Client: A phenylalanine on one of the target's helices touches four residues of my minibinder. How do substitutions around it fare? The target is a fungal N-terminal domain-containing protein from Herpotrichiellaceae.

Target sequence: MDLLLREEAGRAQDISEILNAVRNNDLDHEQDITLAITGLNGLSWALRELNRQIDAVNGRLRKTFANDLKLLQHSVAFTLQDVWTILGRLPRVAIAADYQDAWKELVRYCTNMGKQTLDMRLKTYELFACSLCKVLQR

Starting binder: PSVEDLKEAILEIFEDTGASEESIEEVVNALVTLYQKVKNNGSEEEAEEAFETLIDFAEPVAARARAENN

Predicted structure:
Amino acid sequence: MDLLLREEAGRAQDISEILNAVRNNDLDHEQDITLAITGLNGLSWALRELNRQIDAVNGRLRKTFANDLKLLQHSVAFTLQDVWTILGRLPRVAIAADYQDAWKELVRYCTNMGKQTLDMRLKTYELFACSLCKVLQR
Amino acid sequence: PSVEDLKEAILEIFEDTGASEESIEEVVNALVTLYQKVKNNGSEEEAEEAFETLIDFAEPVAARARAENN
Repeated sequence: MDLLLREEAGRAQDISEILNAVRNNDLDHEQDITLAITGLNGLSWALRELNRQIDAVNGRLRKTFANDLKLLQHSVAFTLQDVWTILGRLPRVAIAADYQDAWKELVRYCTNMGKQTLDMRLKTYELFACSLCKVLQR
Repeated sequence: PSVEDLKEAILEIFEDTGASEESIEEVVNALVTLYQKVKNNGSEEEAEEAFETLIDFAEPVAARARAENN
């Protein structure tokens, strides 16, 4: 299994840091943005733990869950890349309206691509990773 | 919930995605493999939580498939 889980954990953490600036500039959505930040940090931790578990387990267990691991990694990677792209549209010298527009686009992205808010999707990825950790330990 | 309940829920989520039968089967088999292990080794509560998590996880996978085929 590749080191991509560790890289995605780092990207989740980097995105959470950018969202701190968004939160500071969009007080009307402070609570919702905080949920996304918490979700990114929780996902980051879960991916790092899953990576550690994969390194420790025998090849049979890795093979049994290889497709689950691929599904998780690909889904996380695509979501984080799309979020990264949306946030990357912020100008170098951003005003409050720019941050508010970025948050609005993130909300629209998650609503248009599914039934989950961003924090719910991130939590789902975290819980899936935790389920994998549990089955790999047994 | 049963493995068959999970399969049916995932297939319903992938309805209208345009994904190939092979692609859908890969997702179903992967998620069922995880669910079977949780059912066999976990509590009833853990199995119920996993069932909900796996269905919730299938949604963004299907959404991406839908975007790719449209």

Consultant: That is the target's Phe128, facing the binder's second and third helices. All structures and binding outcomes here are computed, not measured. Each variant is built on the reference, the best design so far, and compared with it.

Client: Take glycine in place of the binder's Ala30, glutamine in place of Leu34 and valine in place of Lys37.

Consultant: On the target, Ala30 touches Asn67 and Asp68; Leu34 touches Phe65, Phe128, Ser131, Leu132 and Val135; Lys37 touches Phe65 and Val135. The variant ranks far lower, with no reliable pose. A polar amide probably suits Leu34's oily pocket poorly.

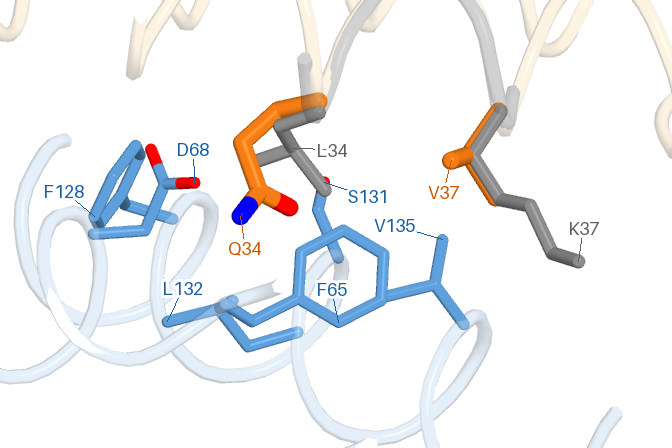
Gln34 and Val37 overlaid on the earlier pose near Phe65 and Phe128, with old side chains gray, new ones orange and target residues blue. These views use one predicted model apiece and draw its polar contacts as dashes; the text follows the consensus of the predictions, so the two can differ.

Client: Arginine in place of Glu59, glutamine in place of Pro60 and alanine in place of Val61?

Consultant: Pro60 rests against the target's Arg121 and Tyr125, while Glu59 grazes Lys115 and Val61 grazes Leu71 and Ser75. This is a much poorer predicted binder. Its placement is uncertain, so contacts cannot explain why.

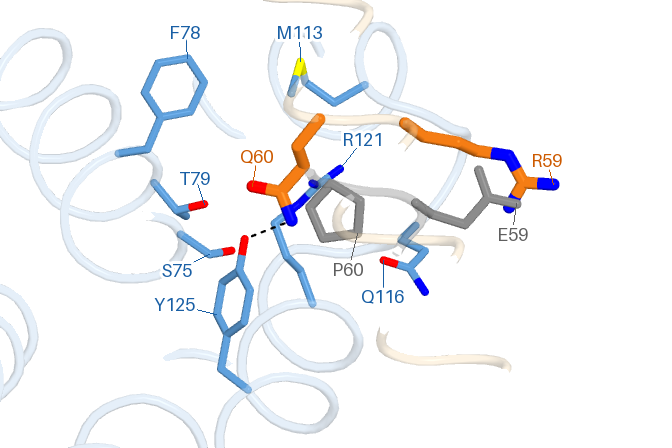
Gln60 and Arg59 with the target's Gln116, Arg121 and Tyr125.

Client: Valine in place of Ala30, methionine in place of Leu31 and arginine in place of Leu34?

Consultant: Leu31 joins Leu34 against the target's Phe128, and Ala30 meets Asn67 and Asp68. The combination is computed to be strongly unfavorable and has no dependable pose. Burying arginine's charge is a plausible cause.

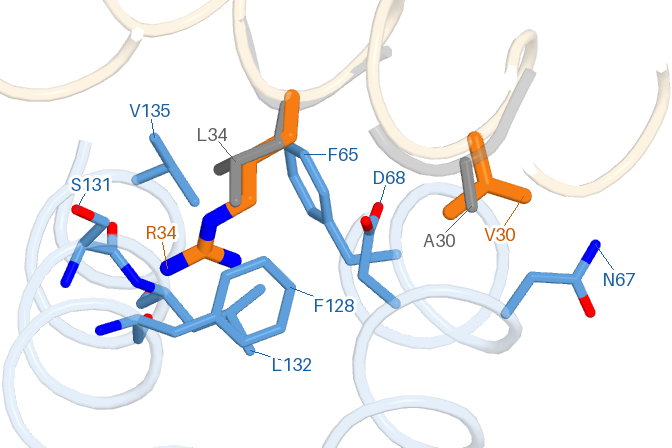
Arg34 and Val30 overlaid on the earlier pose near the target's Phe65, Asp68 and Phe128.

Client: Arginine in place of Val27, lysine in place of Thr33 and threonine in place of Asp56?

Consultant: Val27 contacts the target's Leu71, and Thr33 its Phe65. Asp56 touches Thr124 and makes a backbone hydrogen bond with Gln116. The variant ranks much lower and cannot be placed confidently, perhaps because two long, charged side chains now face nonpolar ones.

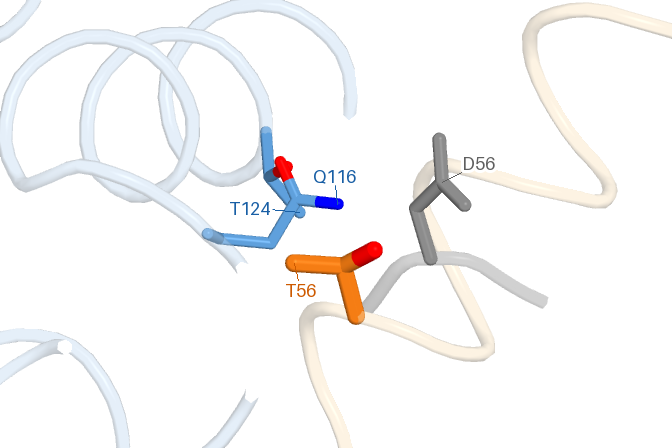
Thr56 with the target's Gln116 and Thr124.

Client: Asparagine in place of Leu34, phenylalanine in place of Asp56 and methionine in place of Ala67?

Consultant: Leu34 fills its pocket, Asp56 bonds to the target's Gln116, and the binder's Ala67 brushes Met113. The result is a far poorer predicted binder with no trustworthy pose. Polarity at 34 is again a suspect.

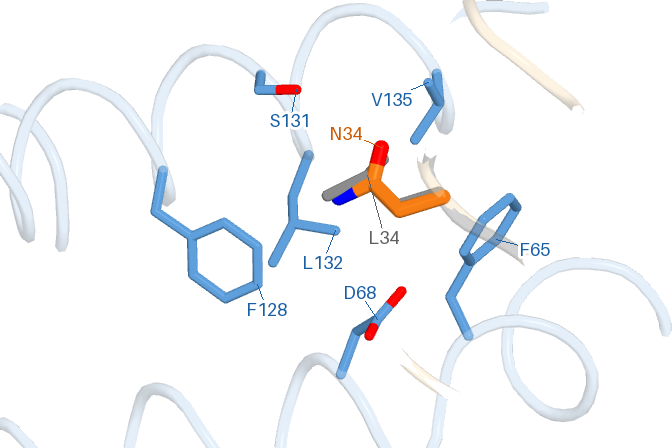
Asn34 with the target's Phe65, Phe128 and Leu132.

Client: Alanine in place of Val27, isoleucine in place of Ala30 and isoleucine in place of Glu59?

Consultant: These touch, respectively, the target's Leu71, the Asn67 and Asp68 pair, and marginally Lys115. The set ranks far lower, its pose unresolved. Isoleucine may crowd position 30.

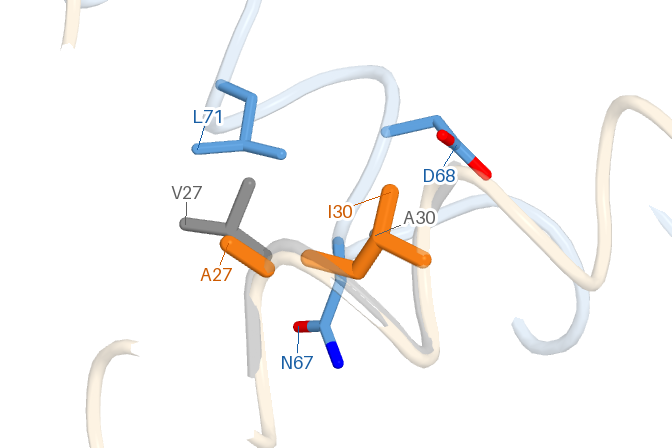
Ile30 and Ala27 overlaid on the earlier pose near the target's Asn67, Asp68 and Leu71.

Client: Tyrosine in place of Glu26?

Consultant: Glu26, on the second helix, has no lasting target contact. This variant ranks higher and becomes the reference. Tyr26 lies against the target's Asn67 and Leu71, though shedding glutamate's charge could matter more than that packing.

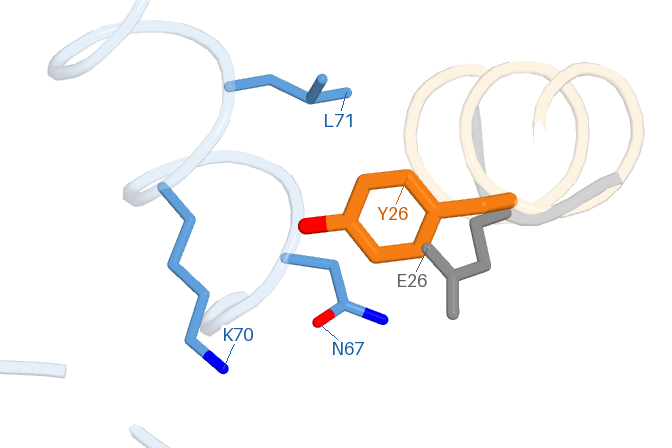
Tyr26 with the target's Asn67, Lys70 and Leu71.

Client: Aspartate in place of Asn29, isoleucine in place of Asn41 and isoleucine in place of Pro60?

Consultant: Asn29 has no steady partner, Asn41 makes a backbone hydrogen bond with the target's Arg138, and Pro60 touches Arg121. Together they are computed to be favorable, and all three enter the reference. Asp29 stays free, Ile41 meets Lys134 and Val135, and Ile60 spans Gln116, Arg121, Thr124 and Tyr125. The binder's Leu34 also reaches Asp68, and its Arg64 reaches Met113. Broader nonpolar packing or a helix freed of proline may help, but no substitution is isolated.

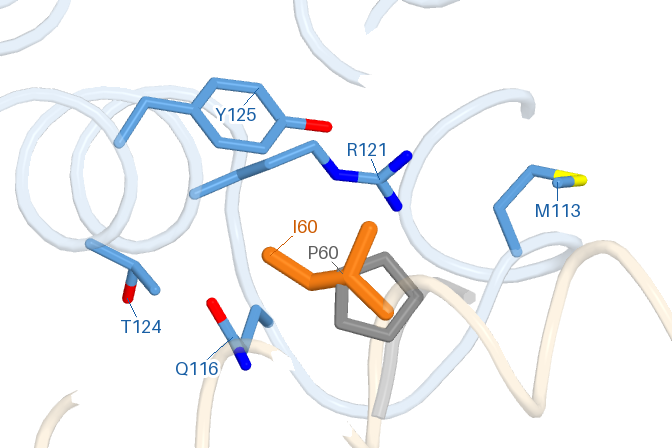
Ile60 with the target's Gln116, Arg121, Thr124 and Tyr125.

Client: Isoleucine in place of Glu46, glutamate in place of Asp56 and threonine in place of Arg64?

Consultant: Glu46 now forms a salt bridge with the target's Lys134, and Asp56 contacts Gln116 and Thr124. Arg64 hydrogen-bonds to Ser75 and leans on Phe78 and Met113. The variant ranks far lower. Ile46 only skims Lys134, Glu56 bonds to Gln116 but leaves Thr124, and Thr64 keeps just Phe78. Losing anchors at both ends of the third helix probably hurts.

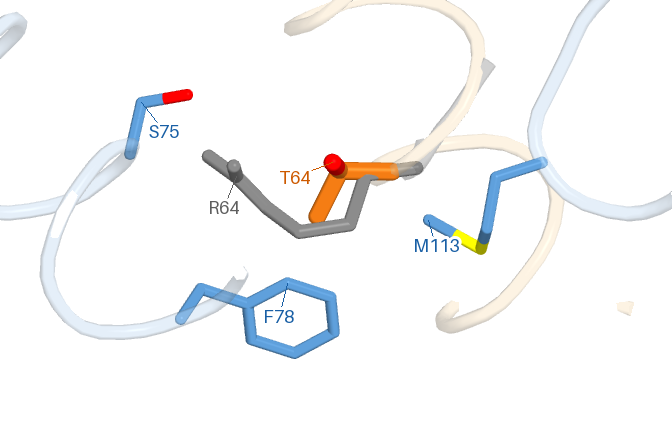
Thr64 with the target's Ser75, Phe78 and Met113.

Client: Leucine in place of Phe57?

Consultant: Phe57 sits centrally among the target's Leu71, Leu72, Ser75, Tyr125 and Phe128. The ranking is essentially unchanged, so the reference stays. Leu57 keeps Tyr125 and Phe128, while the binder's Leu31 picks up Leu71 and Tyr26 hydrogen-bonds to the target's backbone, possibly compensating.

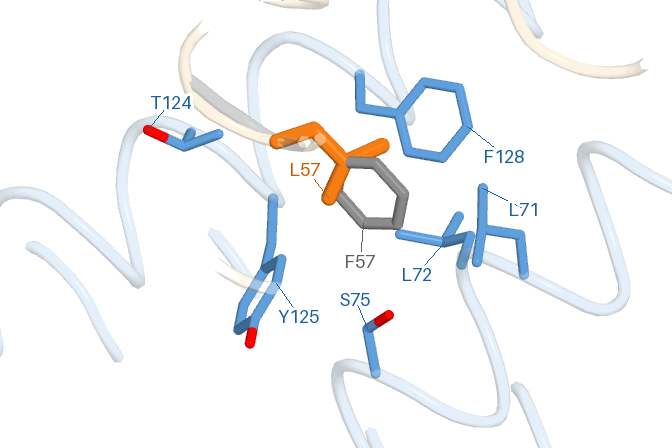
Leu57 with the target's Leu71, Tyr125 and Phe128.

Client: Asparagine in place of Tyr26, aspartate in place of Glu46 and arginine in place of Glu59?

Consultant: Tyr26 covers the target's Asn67 and Leu71, Glu46 pairs with Lys134, and Glu59 brushes Gln116. The effect is computed to be neutral. Asn26 and Arg59 make no steady contact, and Asp56 loses its hydrogen bond. Asp46 retains the salt bridge, suggesting either acid serves.

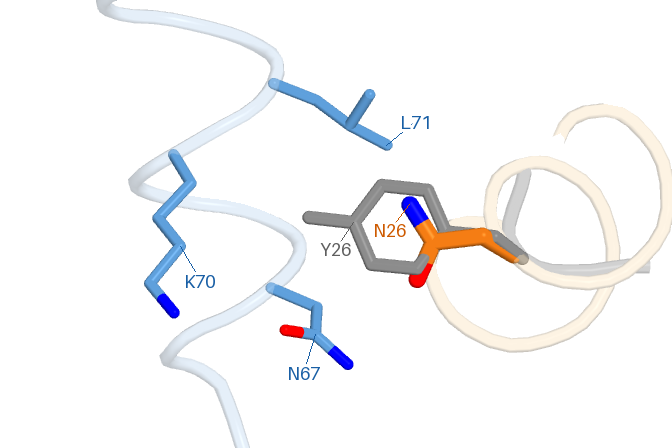
Asn26 with the target's Asn67, Lys70 and Leu71.

Client: Serine in place of Asp56, glycine in place of Glu59 and leucine in place of Ile60?

Consultant: All three border the target's Gln116; Asp56 also touches Thr124, and Ile60 adds Arg121, Thr124 and Tyr125. This is a comparable predicted binder. Gly59 loses a marginal contact, but Ser56 and Leu60 preserve their predecessors' partners, which likely explains the tie.

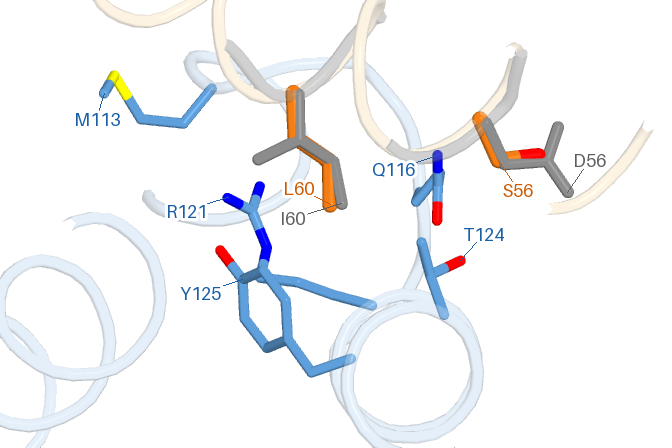
Leu60 and Ser56 with the target's Gln116, Thr124 and Tyr125.

Client: Leucine in place of Ala50?

Consultant: Ala50 hardly reaches the target's Ser131. The variant ranks about level. Leu50 also just grazes it, so the extra bulk apparently finds nothing to fill.

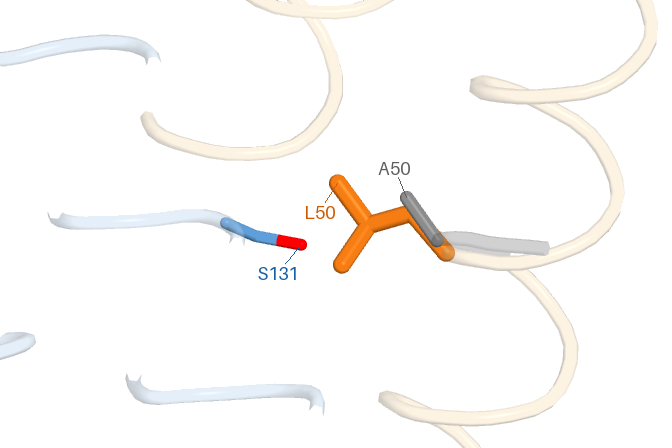
Leu50 with the target's Ser131.

Client: Leucine in place of Ile41?

Consultant: Ile41 lies against the target's Lys134 and Val135. Predicted binding holds steady. Leu41 keeps Val135 and trades Lys134 for Arg138, seemingly an even exchange.

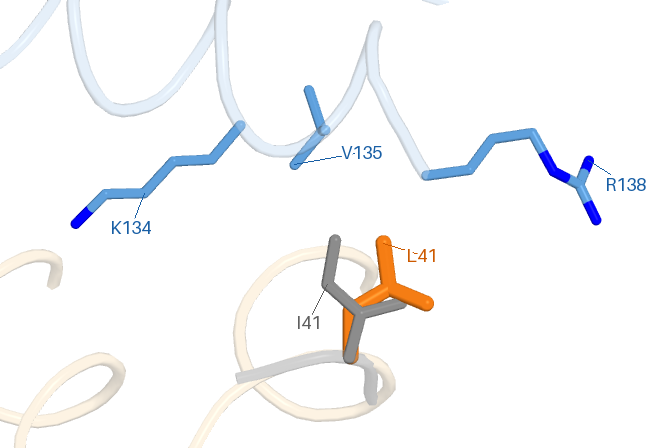
Leu41 with the target's Lys134, Val135 and Arg138.

Client: Glutamine in place of Ala30, tryptophan in place of Phe57 and valine in place of Ala67?

Consultant: Ala30 faces the target's Asn67 and Asp68, Phe57 nestles by Tyr125 and Phe128, and Ala67 skims Met113. The trio is computed to be strongly unfavorable, without a credible pose. Overfilling position 30 or 57 could be responsible.

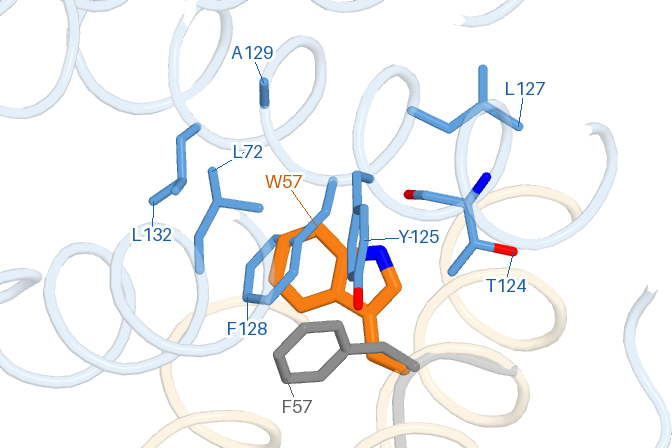
Trp57 overlaid on the earlier pose near the target's Leu72, Tyr125 and Phe128.

Client: Isoleucine in place of Tyr26, serine in place of Leu54 and isoleucine in place of Phe57?

Consultant: Tyr26 touches the target's Asn67 and Leu71, while Leu54 and Phe57 share Phe128. The variant ranks about the same. Ile26 keeps Asn67, Ser54 disengages, and Ile57 contacts Leu71, Thr124, Tyr125 and Phe128. The binder's Val27 and Ala30 settle against Leu71, perhaps offsetting the losses.

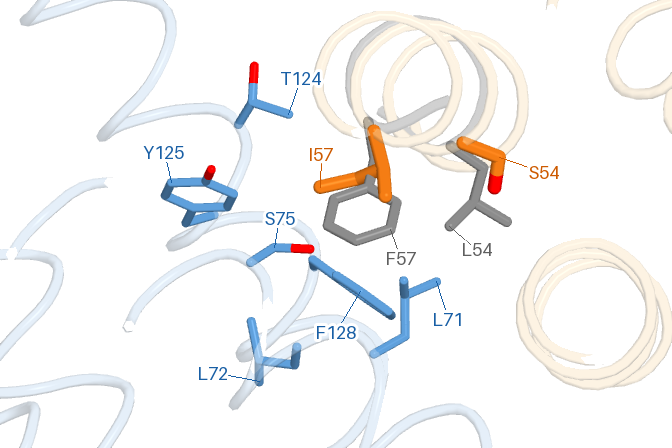
Ile57 and Ser54 with the target's Leu71, Tyr125 and Phe128.

Client: Asparagine in place of Tyr26, alone?

Consultant: Tyr26 rests on the target's Asn67 and Leu71. The substitution is computed to make little difference. Asn26 holds neither contact, so tyrosine's earlier gain may owe more to removing glutamate than to the ring.

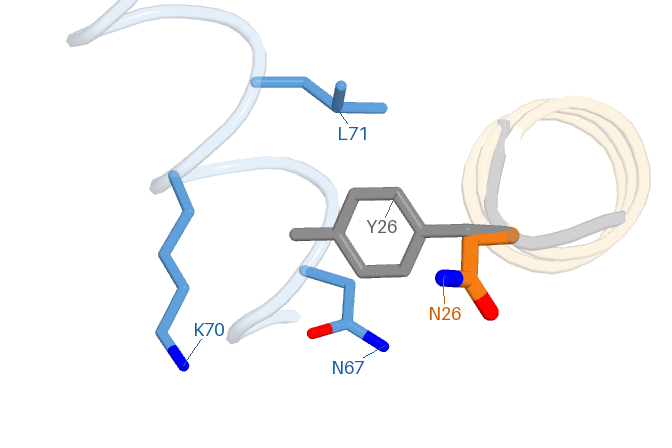
Asn26 beside the target's Asn67 and Leu71.

Client: Alanine in place of Val27, glutamine in place of Leu34 and isoleucine in place of Glu46?

Consultant: Val27 now only grazes the target's Leu71, Leu34 occupies the pocket between Phe65 and Phe128, and Glu46 pairs with Lys134. This is a much poorer predicted binder. Ala27 still grazes Leu71, Gln34 hydrogen-bonds to Ser131 but packs against Leu132 alone, and Ile46 loses contact. One hydrogen bond probably cannot repay the lost packing and salt bridge.

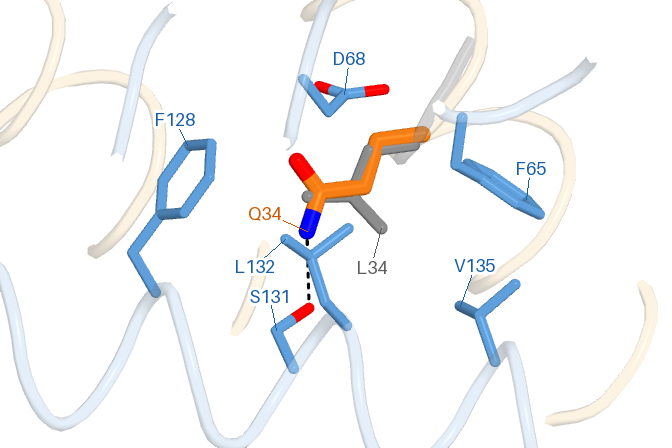
Gln34 with the target's Phe65, Phe128, Ser131 and Leu132.

Client: Which design comes out best?

Consultant: The one carrying Tyr26, Asp29, Ile41 and Ile60. It ranks higher than the start, and its interface is confidently predicted.

Final binder: PSVEDLKEAILEIFEDTGASEESIEYVVDALVTLYQKVKNIGSEEEAEEAFETLIDFAEIVAARARAENN

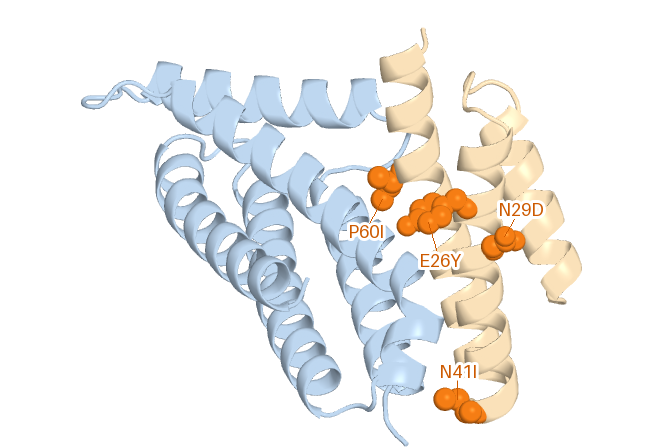
The whole final complex, target pale blue and binder pale orange, with side chains that differ from the start as orange spheres.

Client: What does this target want from a binder?

Consultant: The predictions favor a nonpolar core around the target's Phe128: leucine at binder position 34, and phenylalanine, leucine or isoleucine at 57. Around it, they favor isoleucine or leucine at 41 and 60, an acid at 46 for the target's Lys134, and arginine at 64 for its Ser75, Phe78 and Met113. Position 26 accepts varied uncharged residues.

They argue against polar or charged side chains at 34, replacing Ala30, tryptophan at 57 and dropping the acid at 46. Those warnings all come from combined substitutions, so individual blame remains an inference.